# Editing a minibinder against a DUF29 family protein

The target was a DUF29 family protein from Cyanophyceae.

Target sequence: MEEILTLHELLLAGDVNRALAIVEEMEEMGLTAIRNRIRSYSKILLIHLIKQAAEKRSTRSWELSIQNSVDEILNTNQRSAGSYYIKRDELTAILEKVYGLALKAAAIEAFEGRHEAEELAAMVDRPEILQQALKMIAPEQ

Starting binder sequence: SQEQIIDLAARVIKILLREVRQGTGDERVIVFFHGQFPKEVQEGVIRRLDDPRREMLLRILAKYANQ

Predicted structure:
């Protein structure tokens, strides 16, 4: 709100240079928020994909969590029709970065918590899970 | 220049519209920000938006026109 009032005053005064600096900062902060939101849902997505792969089963609740996570990522990432904020290579990097955390979280839930994260890691194929997730959240070219 | 002002105002409106769509924004901030500009700037902003964003902005402005 305060930034909006300042920006409005600068634009009415014709101070385009200072207004531009504020707008660029707002856009950078907005991209950070988009990345953070996508990262959060990517973790949830990966948790459930790991659980499915490890337990070789699925539940209605897990399917809903997966679909909701995918929908939120796609909706957050959409800039306009056919245009997206975060491109495929950066989406790949996000998935790779959060995989370890998703694995640790999945280990708490899978098999009623009977396995450590390292044991659960041995039950699943990390490259396959990452590729599966990427296929779901990366727009077709 | 007025073209630069319109461009910057439109960029801000795009950010604010995204925030509303994502549930973190306030439609009234959009109405206040857009409505404080001279008419030519207001119209210029509308012209610079793609169709989905223009439709969203116009819907928000209409919603609060009676308040």
């Amino acid at each position: 709100m305060e930034e909006i009032l300042t920006l409005h005053e600068l634009l009415l005064a014709g101070d385009v240079n200072r207004a531009l600096a504020i707008v660029e900062e707002m856009e950078e902060m907005g991209l950070t928020a988009i990345r953070n939101r996508i990262r959060s849902y990517s973790k949830i997505l990966l948790i459930h994909l790991i659980k499915q792969a490890a337990e070789k089963r699925s539940t209605r609740s897990w399917e809903l969590s997966i679909q909701n996570s995918v929908d939120e990522i796609l909706n957050t990432n959409q800039r306009s029709a056919g245009s997206y904020y975060i491109k495929r290579d950066e989406l790949t990097a996000i998935l790779e970065k959060v995989y370890g955390l998703a694995l640790k979280a999945a280990a708490i839930e899978a098999f009623e918590g009977r396995h450590e994260a390292e044991e659960l890691a041995a039950m699943v194929d990390r490259p396959e899970i990452l590729q599966q997730a990427l296929k779901m959240i990366a727009p077709e070219q | 220049s007025q073209e630069q002002i319109i461009d910057l105002a439109a960029r801000v409106i795009k950010i604010l519209l995204r925030e509303v769509r994502q549930g973190t924004g306030d439609e009234r901030v959009i109405v206040f920000f857009h409505g404080q500009f001279p008419k030519e700037v207001q119209e210029g902003v509308i012209r610079r938006l793609d169709d989905p964003r223009r439709e969203m902005l116009l819907r928000i402005l209409a919603k609060y026109a009676n308040q």

All structures and binding outcomes here were computed, and none was measured.

1. The first design changed Arg18 to Met in the binder's first helix, where the arginine had rested against the target's Ile34 and Tyr85. For binding to the target, the edit was predicted to be beneficial, and this design became the current lead. Met18 lay against target Gly30 and Ile34, while binder Gln22 picked up target Thr76. An uncharged, flexible side chain probably suited this nonpolar patch better than a charged one.

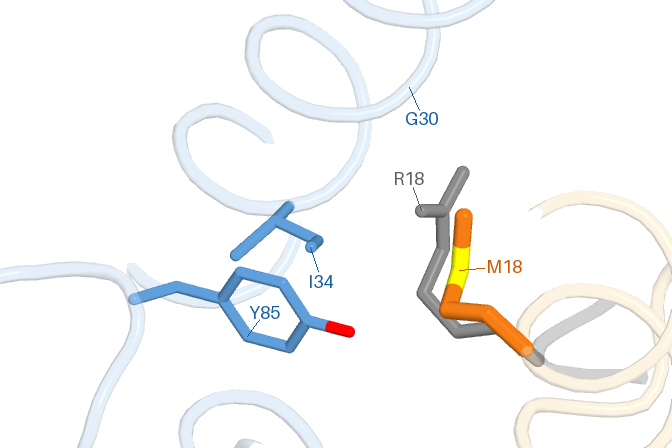
Arg18 to Met, with the old side chain in gray, the new one in orange, and target Gly30, Ile34 and Tyr85 in blue. These views use one predicted model apiece and draw its polar contacts as dashes; the description keeps to bonds found in a majority of the models.

2. Leu8 to Glu altered a first-helix residue that sat among the target's Leu11, Ala19, Leu20 and Val23. Predicted binding after the edit was far worse than that of the current lead, so Leu8 stayed. The binder could not be placed reliably on the target. The likely cause was the cost of pulling a carboxylate out of water into a site with nothing to pair with its charge.

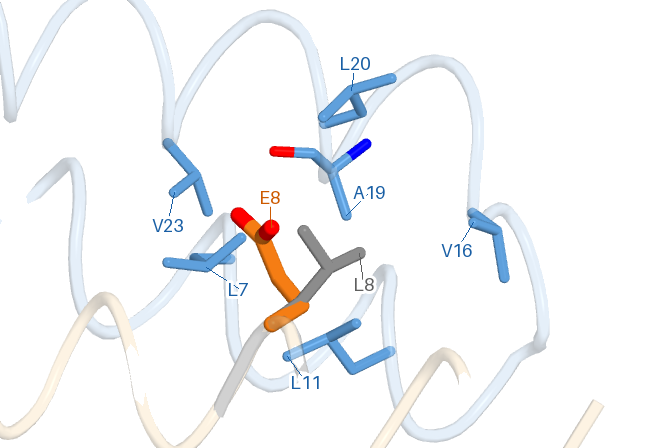
Leu8 to Glu, laid onto the earlier design's pose, near target Leu11, Ala19, Leu20 and Val23.

3. Leu8 to Arg put a positive charge in place of the same leucine, amid target Leu11, Ala19, Leu20 and Val23. In this binder, the edit sharply reduced predicted binding and was dropped. Again, no trustworthy arrangement of the complex emerged. Since both charges fared badly, the site appeared to need a hydrophobic side chain.

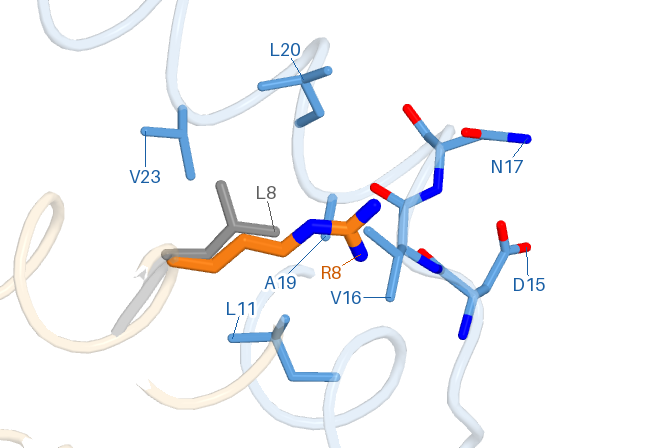
Leu8 to Arg, overlaid on the earlier design's pose, near target Leu11, Val16, Leu20 and Val23.

4. This design paired Leu8 to Tyr with Val12 to Leu. Leu8 had occupied the hydrophobic patch around target Leu11 and Leu20, and Val12, a helical turn along, had touched target Leu7. Modelled against the target, the variant showed a large loss in affinity, and neither edit was kept. Its position was too uncertain to read contacts from. Two larger side chains may have crowded the interface, though neither could be blamed alone.

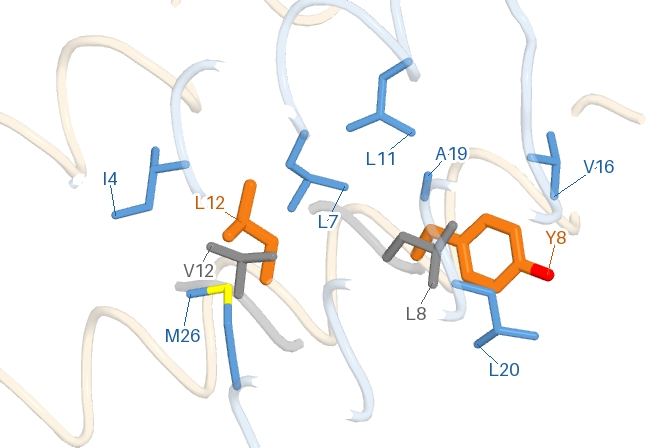
Leu8 to Tyr and Val12 to Leu, with target residues including Leu7, Leu11, Leu20 and Met26.

5. Gln22 to Leu replaced a first-helix glutamine that had leaned on target Thr76 and hydrogen bonded to its backbone. The binder bearing this edit was predicted to stick better than the current lead, and took its place. Leu22 still touched Thr76 and added target Arg37, with which its backbone formed a hydrogen bond. Arginine has a hydrocarbon stem, which plausibly gave the leucine a surface to settle against.

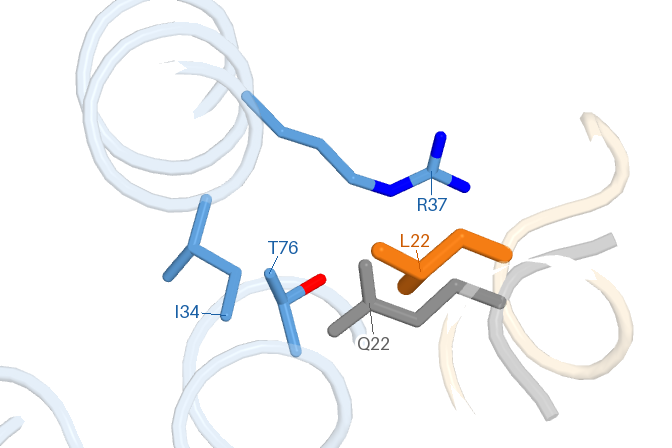
Gln22 to Leu beside target Ile34, Arg37 and Thr76.

6. Arg11 to Tyr changed a first-helix residue that had lain across target Val23 and formed a salt bridge with target Glu27. For binding, the edit was predicted to be severely detrimental, and Arg11 was retained. The prediction gave no dependable placement for the binder. Tyrosine can cover a nonpolar surface but has no positive charge, so losing the salt bridge was a plausible cause, as was the fit of a rigid ring.

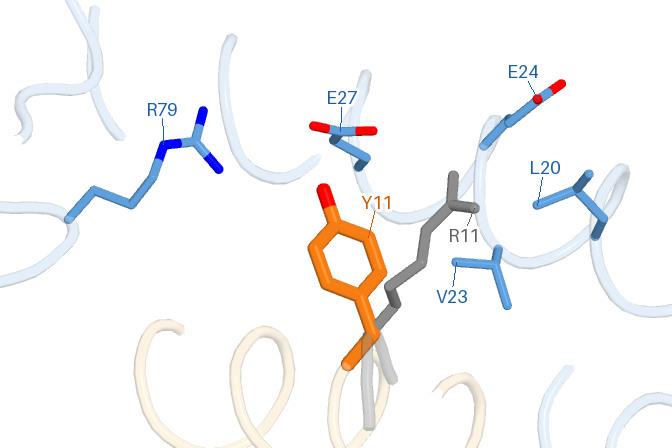
Arg11 to Tyr, with target residues including Val23, Glu24 and Glu27.

7. Phe37 to Trp enlarged a binder loop residue that had contacted the target's His8, Leu11 and Leu12. Computed binding after the edit was on par with that of the current lead, which kept Phe37. The tryptophan met His8 and Leu11 but not Leu12. Either aromatic ring seemed adequate here, with no reward for extra size.

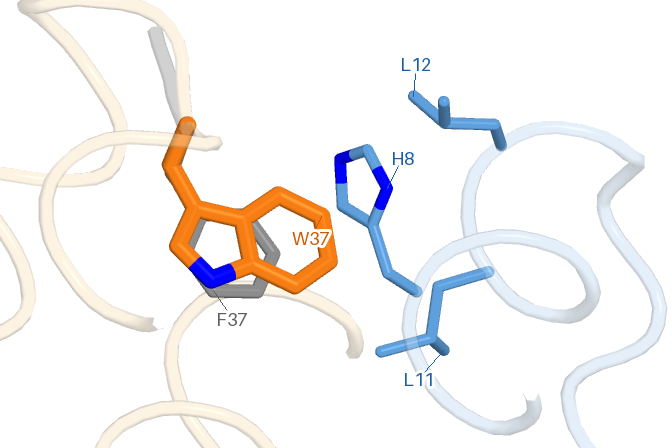
Phe37 to Trp next to target His8, Leu11 and Leu12.

8. Ile5 to Trp came early in the first helix, where the isoleucine had touched target Leu11. In this binder, the edit did not appreciably alter predicted binding and was set aside. Trp5 spread over target Leu10, Leu11, Gly14, Asp15, Val16 and Ala19. However, binder Leu8 lost target Leu11, binder Val12 traded target Leu7 for Met26, and binder Gln36 lost its hydrogen bond to target His8. The gains and losses may have cancelled.

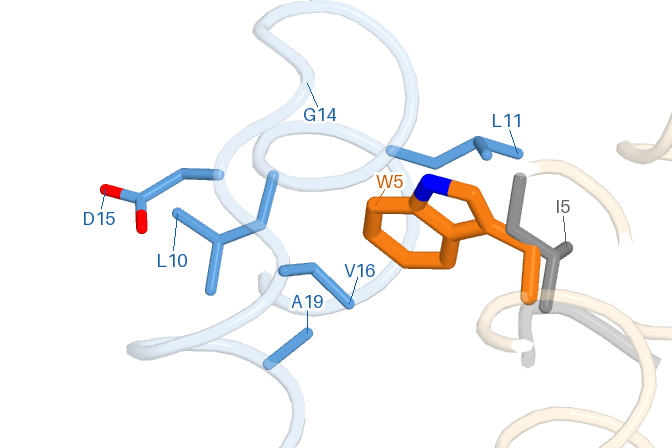
Ile5 to Trp, with target Leu10, Leu11, Gly14, Asp15, Val16 and Ala19.

9. This design combined Ile15 to Val with Gln36 to Gly. In the first helix, Ile15 had pressed against target Met26 and Glu27; in a loop, Gln36 had met target His8 through packing and a backbone hydrogen bond. Assessed against the target, the variant showed a predicted gain in affinity, and both edits entered the current lead. Val15 kept the same partners, while Gly36 only grazed target His8 and Leu12. Binder Leu8, Leu16 and Met18 gained target Val16, Met26 and Tyr85 respectively, although other contacts lapsed, including binder Leu22 with target Thr76. Smaller residues may have let the binder seat differently, but neither edit could be credited alone.

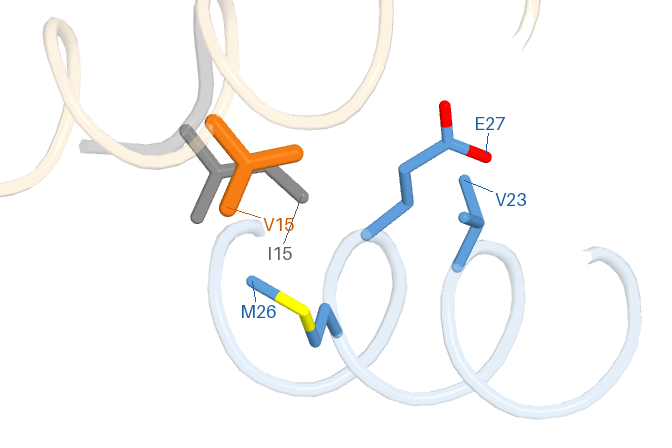
Ile15 to Val near target Val23, Met26 and Glu27.

10. Val12 to Ala trimmed the first-helix residue that had touched target Leu7. The binder bearing it was expected to stick about as well as the current lead, which stayed unchanged. Ala12 contacted target Met26 instead, and binder Leu8 reached target Ala19. Small shifts in packing apparently made up for the missing methyl groups.

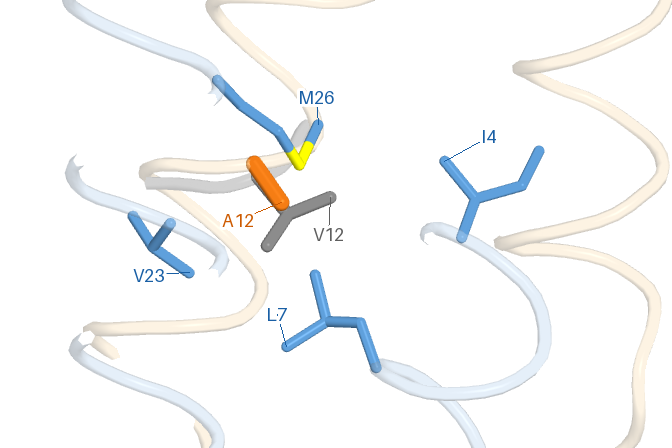
Val12 to Ala among target Ile4, Leu7, Val23 and Met26.

11. Ile46 to Leu fell in the binder's third helix, at a position without lasting contact with the target. For binding, the edit was predicted to be neutral, and it was not carried forward. Leu46 also stayed off the target, though binder Ile5 picked up target Gly14. A conservative swap away from the interface presumably changed little that mattered.

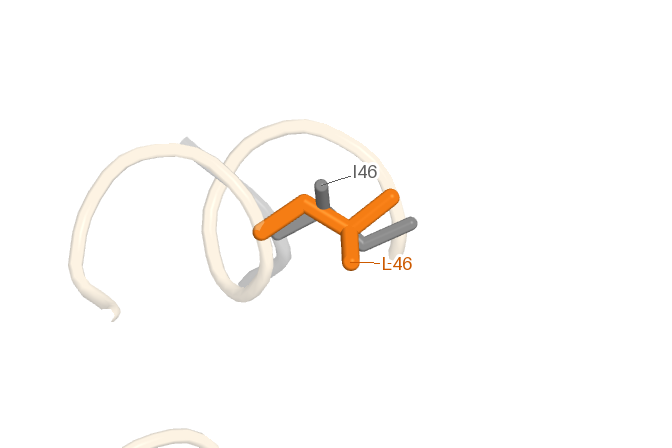
Ile46 to Leu, with no target residue near enough to be drawn.

12. Arg53 to Gln changed a fourth-helix residue that had hydrogen bonded to the backbone of target Arg79. Predicted binding afterwards was level with that of the current lead, so Arg53 remained. Gln53 made no persistent contact with the target, which suggested that the hydrogen bond had contributed little.

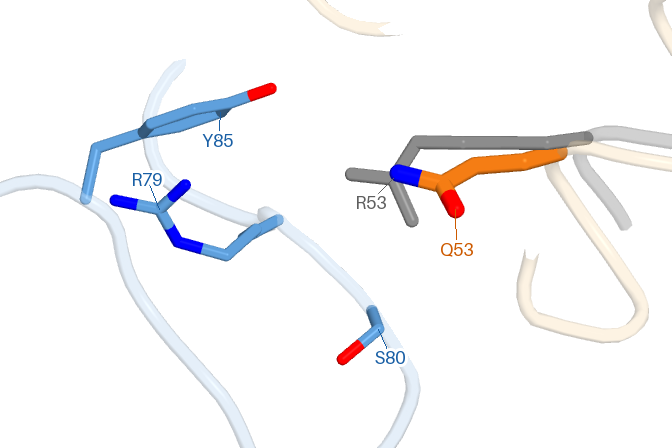
Arg53 to Gln, with target Arg79, Ser80 and Tyr85.

13. Ile5 to Glu and Arg53 to Ile were made together, replacing the residues that had met target Leu11 and the backbone of target Arg79, respectively. In this binder, the pair reduced predicted binding and was discarded. Glu5 only brushed target Leu11 and Gly14, and Ile53 hardly reached Arg79. Because glutamine had been tolerated at position 53, a charge beside the hydrophobic Leu11 was the likelier cause, though this design did not isolate it.

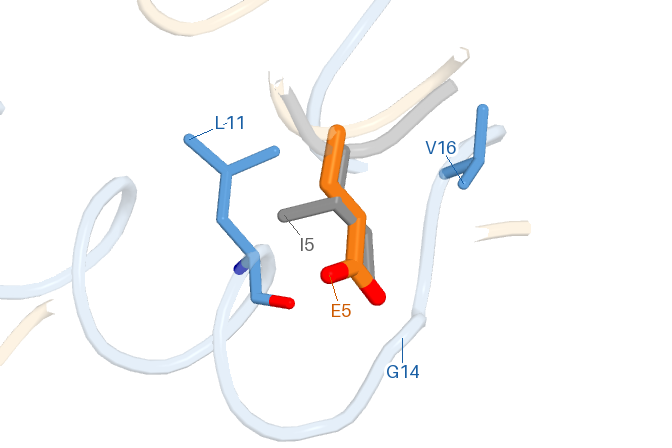
Ile5 to Glu near target Leu11, Gly14 and Val16.

14. Ile5 to Val shortened the first-helix side chain that had rested on target Leu11. Modelled against the target, the variant showed essentially no change in affinity and was not adopted. Val5 held on to Leu11, and binder Leu8 gained target Ala19. With valine, isoleucine and tryptophan all comparable, size seemed to matter little among hydrophobic residues here.

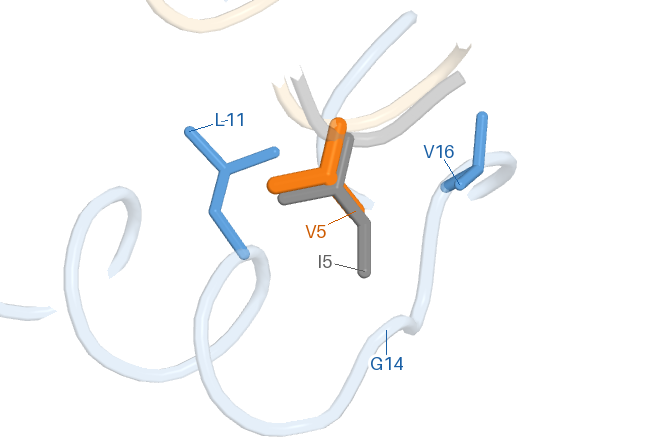
Ile5 to Val beside target Leu11, Gly14 and Val16.

15. Leu22 to Trp put a large ring where the leucine had nestled against target Ala33 and Arg37, its backbone hydrogen bonded to the latter. The binder bearing this edit was predicted to stick less well than the current lead, so Leu22 stayed. Trp22 touched target Ala33, Ile34, Arg37 and Thr76, but the hydrogen bond was gone. Binder Met18 also lost target Tyr85, and binder Arg28 lost its salt bridge with target Glu3. The bulk may have nudged the binder out of position.

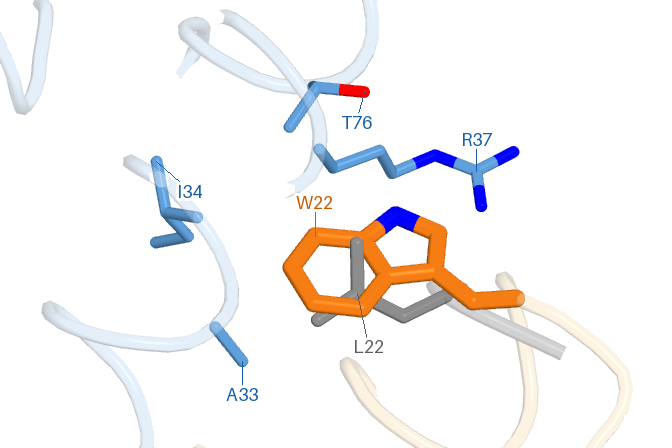
Leu22 to Trp, with target Ala33, Ile34, Arg37 and Thr76.

16. Val31 to Tyr altered the second helix, where the valine had contacted target Met1 and Leu5. For binding to the target, the edit was computed to be neutral, and the current lead kept Val31. Tyr31 made only glancing contact with target Ile4 and Leu5, so close packing at this position was probably dispensable.

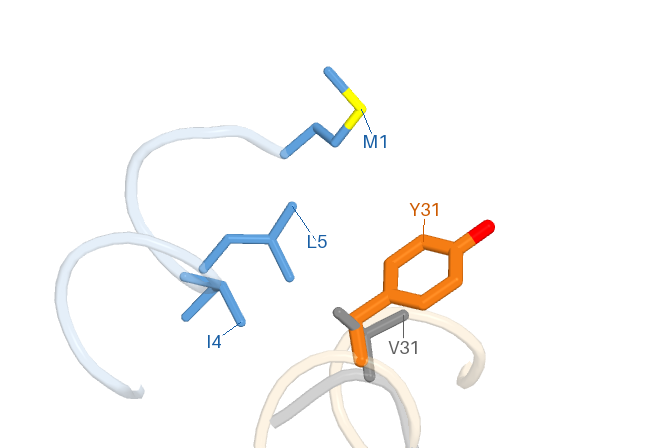
Val31 to Tyr near target Met1, Ile4 and Leu5.

17. Leu22 to Asp swapped the leucine lying against target Ala33 and Arg37 for a short acidic residue. Predicted binding after the edit was far worse than that of the current lead, and it was rejected. Asp22 found no stable partner on the target, not even the oppositely charged Arg37. Binder Met18 lost target Gly30 and Tyr85, binder Arg21 lost its hydrogen bond to target Asn75, and binder Arg11 came near the like charge of target Arg79. This end of the helix seemed to depend on a well-fitted nonpolar contact.

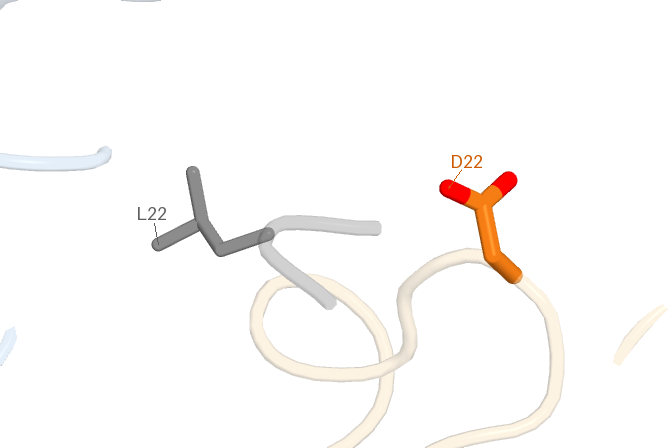
Leu22 to Asp, with the old binder laid onto the new pose and no target residue close enough to draw.

The best design overall was design 9, which carried Ile15 to Val, Arg18 to Met, Gln22 to Leu and Gln36 to Gly. Its predicted binding was far better than that of the starting binder, and its interface was modelled with confidence.

Final binder sequence: SQEQIIDLAARVIKVLLMEVRLGTGDERVIVFFHGGFPKEVQEGVIRRLDDPRREMLLRILAKYANQ

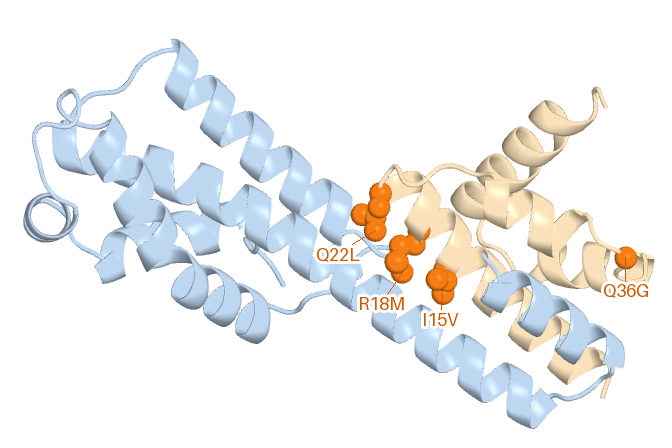
The whole final complex, with the target in pale blue, the binder in pale orange, and side chains that differ from the start as orange spheres.

Against this target, the predictions favored a binder whose first helix presented a largely hydrophobic face of moderately sized side chains. They favored Leu8 among target Leu11, Val16, Leu20 and Val23, and Arg11 paired with target Glu27. Further along, they preferred Met18 against target Gly30, Ile34 and Tyr85, and Leu22 against target Ala33 and Arg37. Binder Val15 and Gly36 were favored as a pair. Binder Phe32 and Phe37 covered the area around target His8 and Leu11, although Phe32 was never varied.

There was latitude elsewhere in the binder: valine or tryptophan at position 5, alanine at 12, tyrosine at 31, tryptophan at 37, leucine at 46 and glutamine at 53 each left predicted binding about the same. The predictions disfavored either charge at position 8, tyrosine at 11, and tryptophan or especially aspartate at 22, along with Tyr8 combined with Leu12 and Glu5 combined with Ile53. Broadly, they rewarded nonpolar side chains that fitted the surface, and gave no advantage to larger ones that simply touched more of it.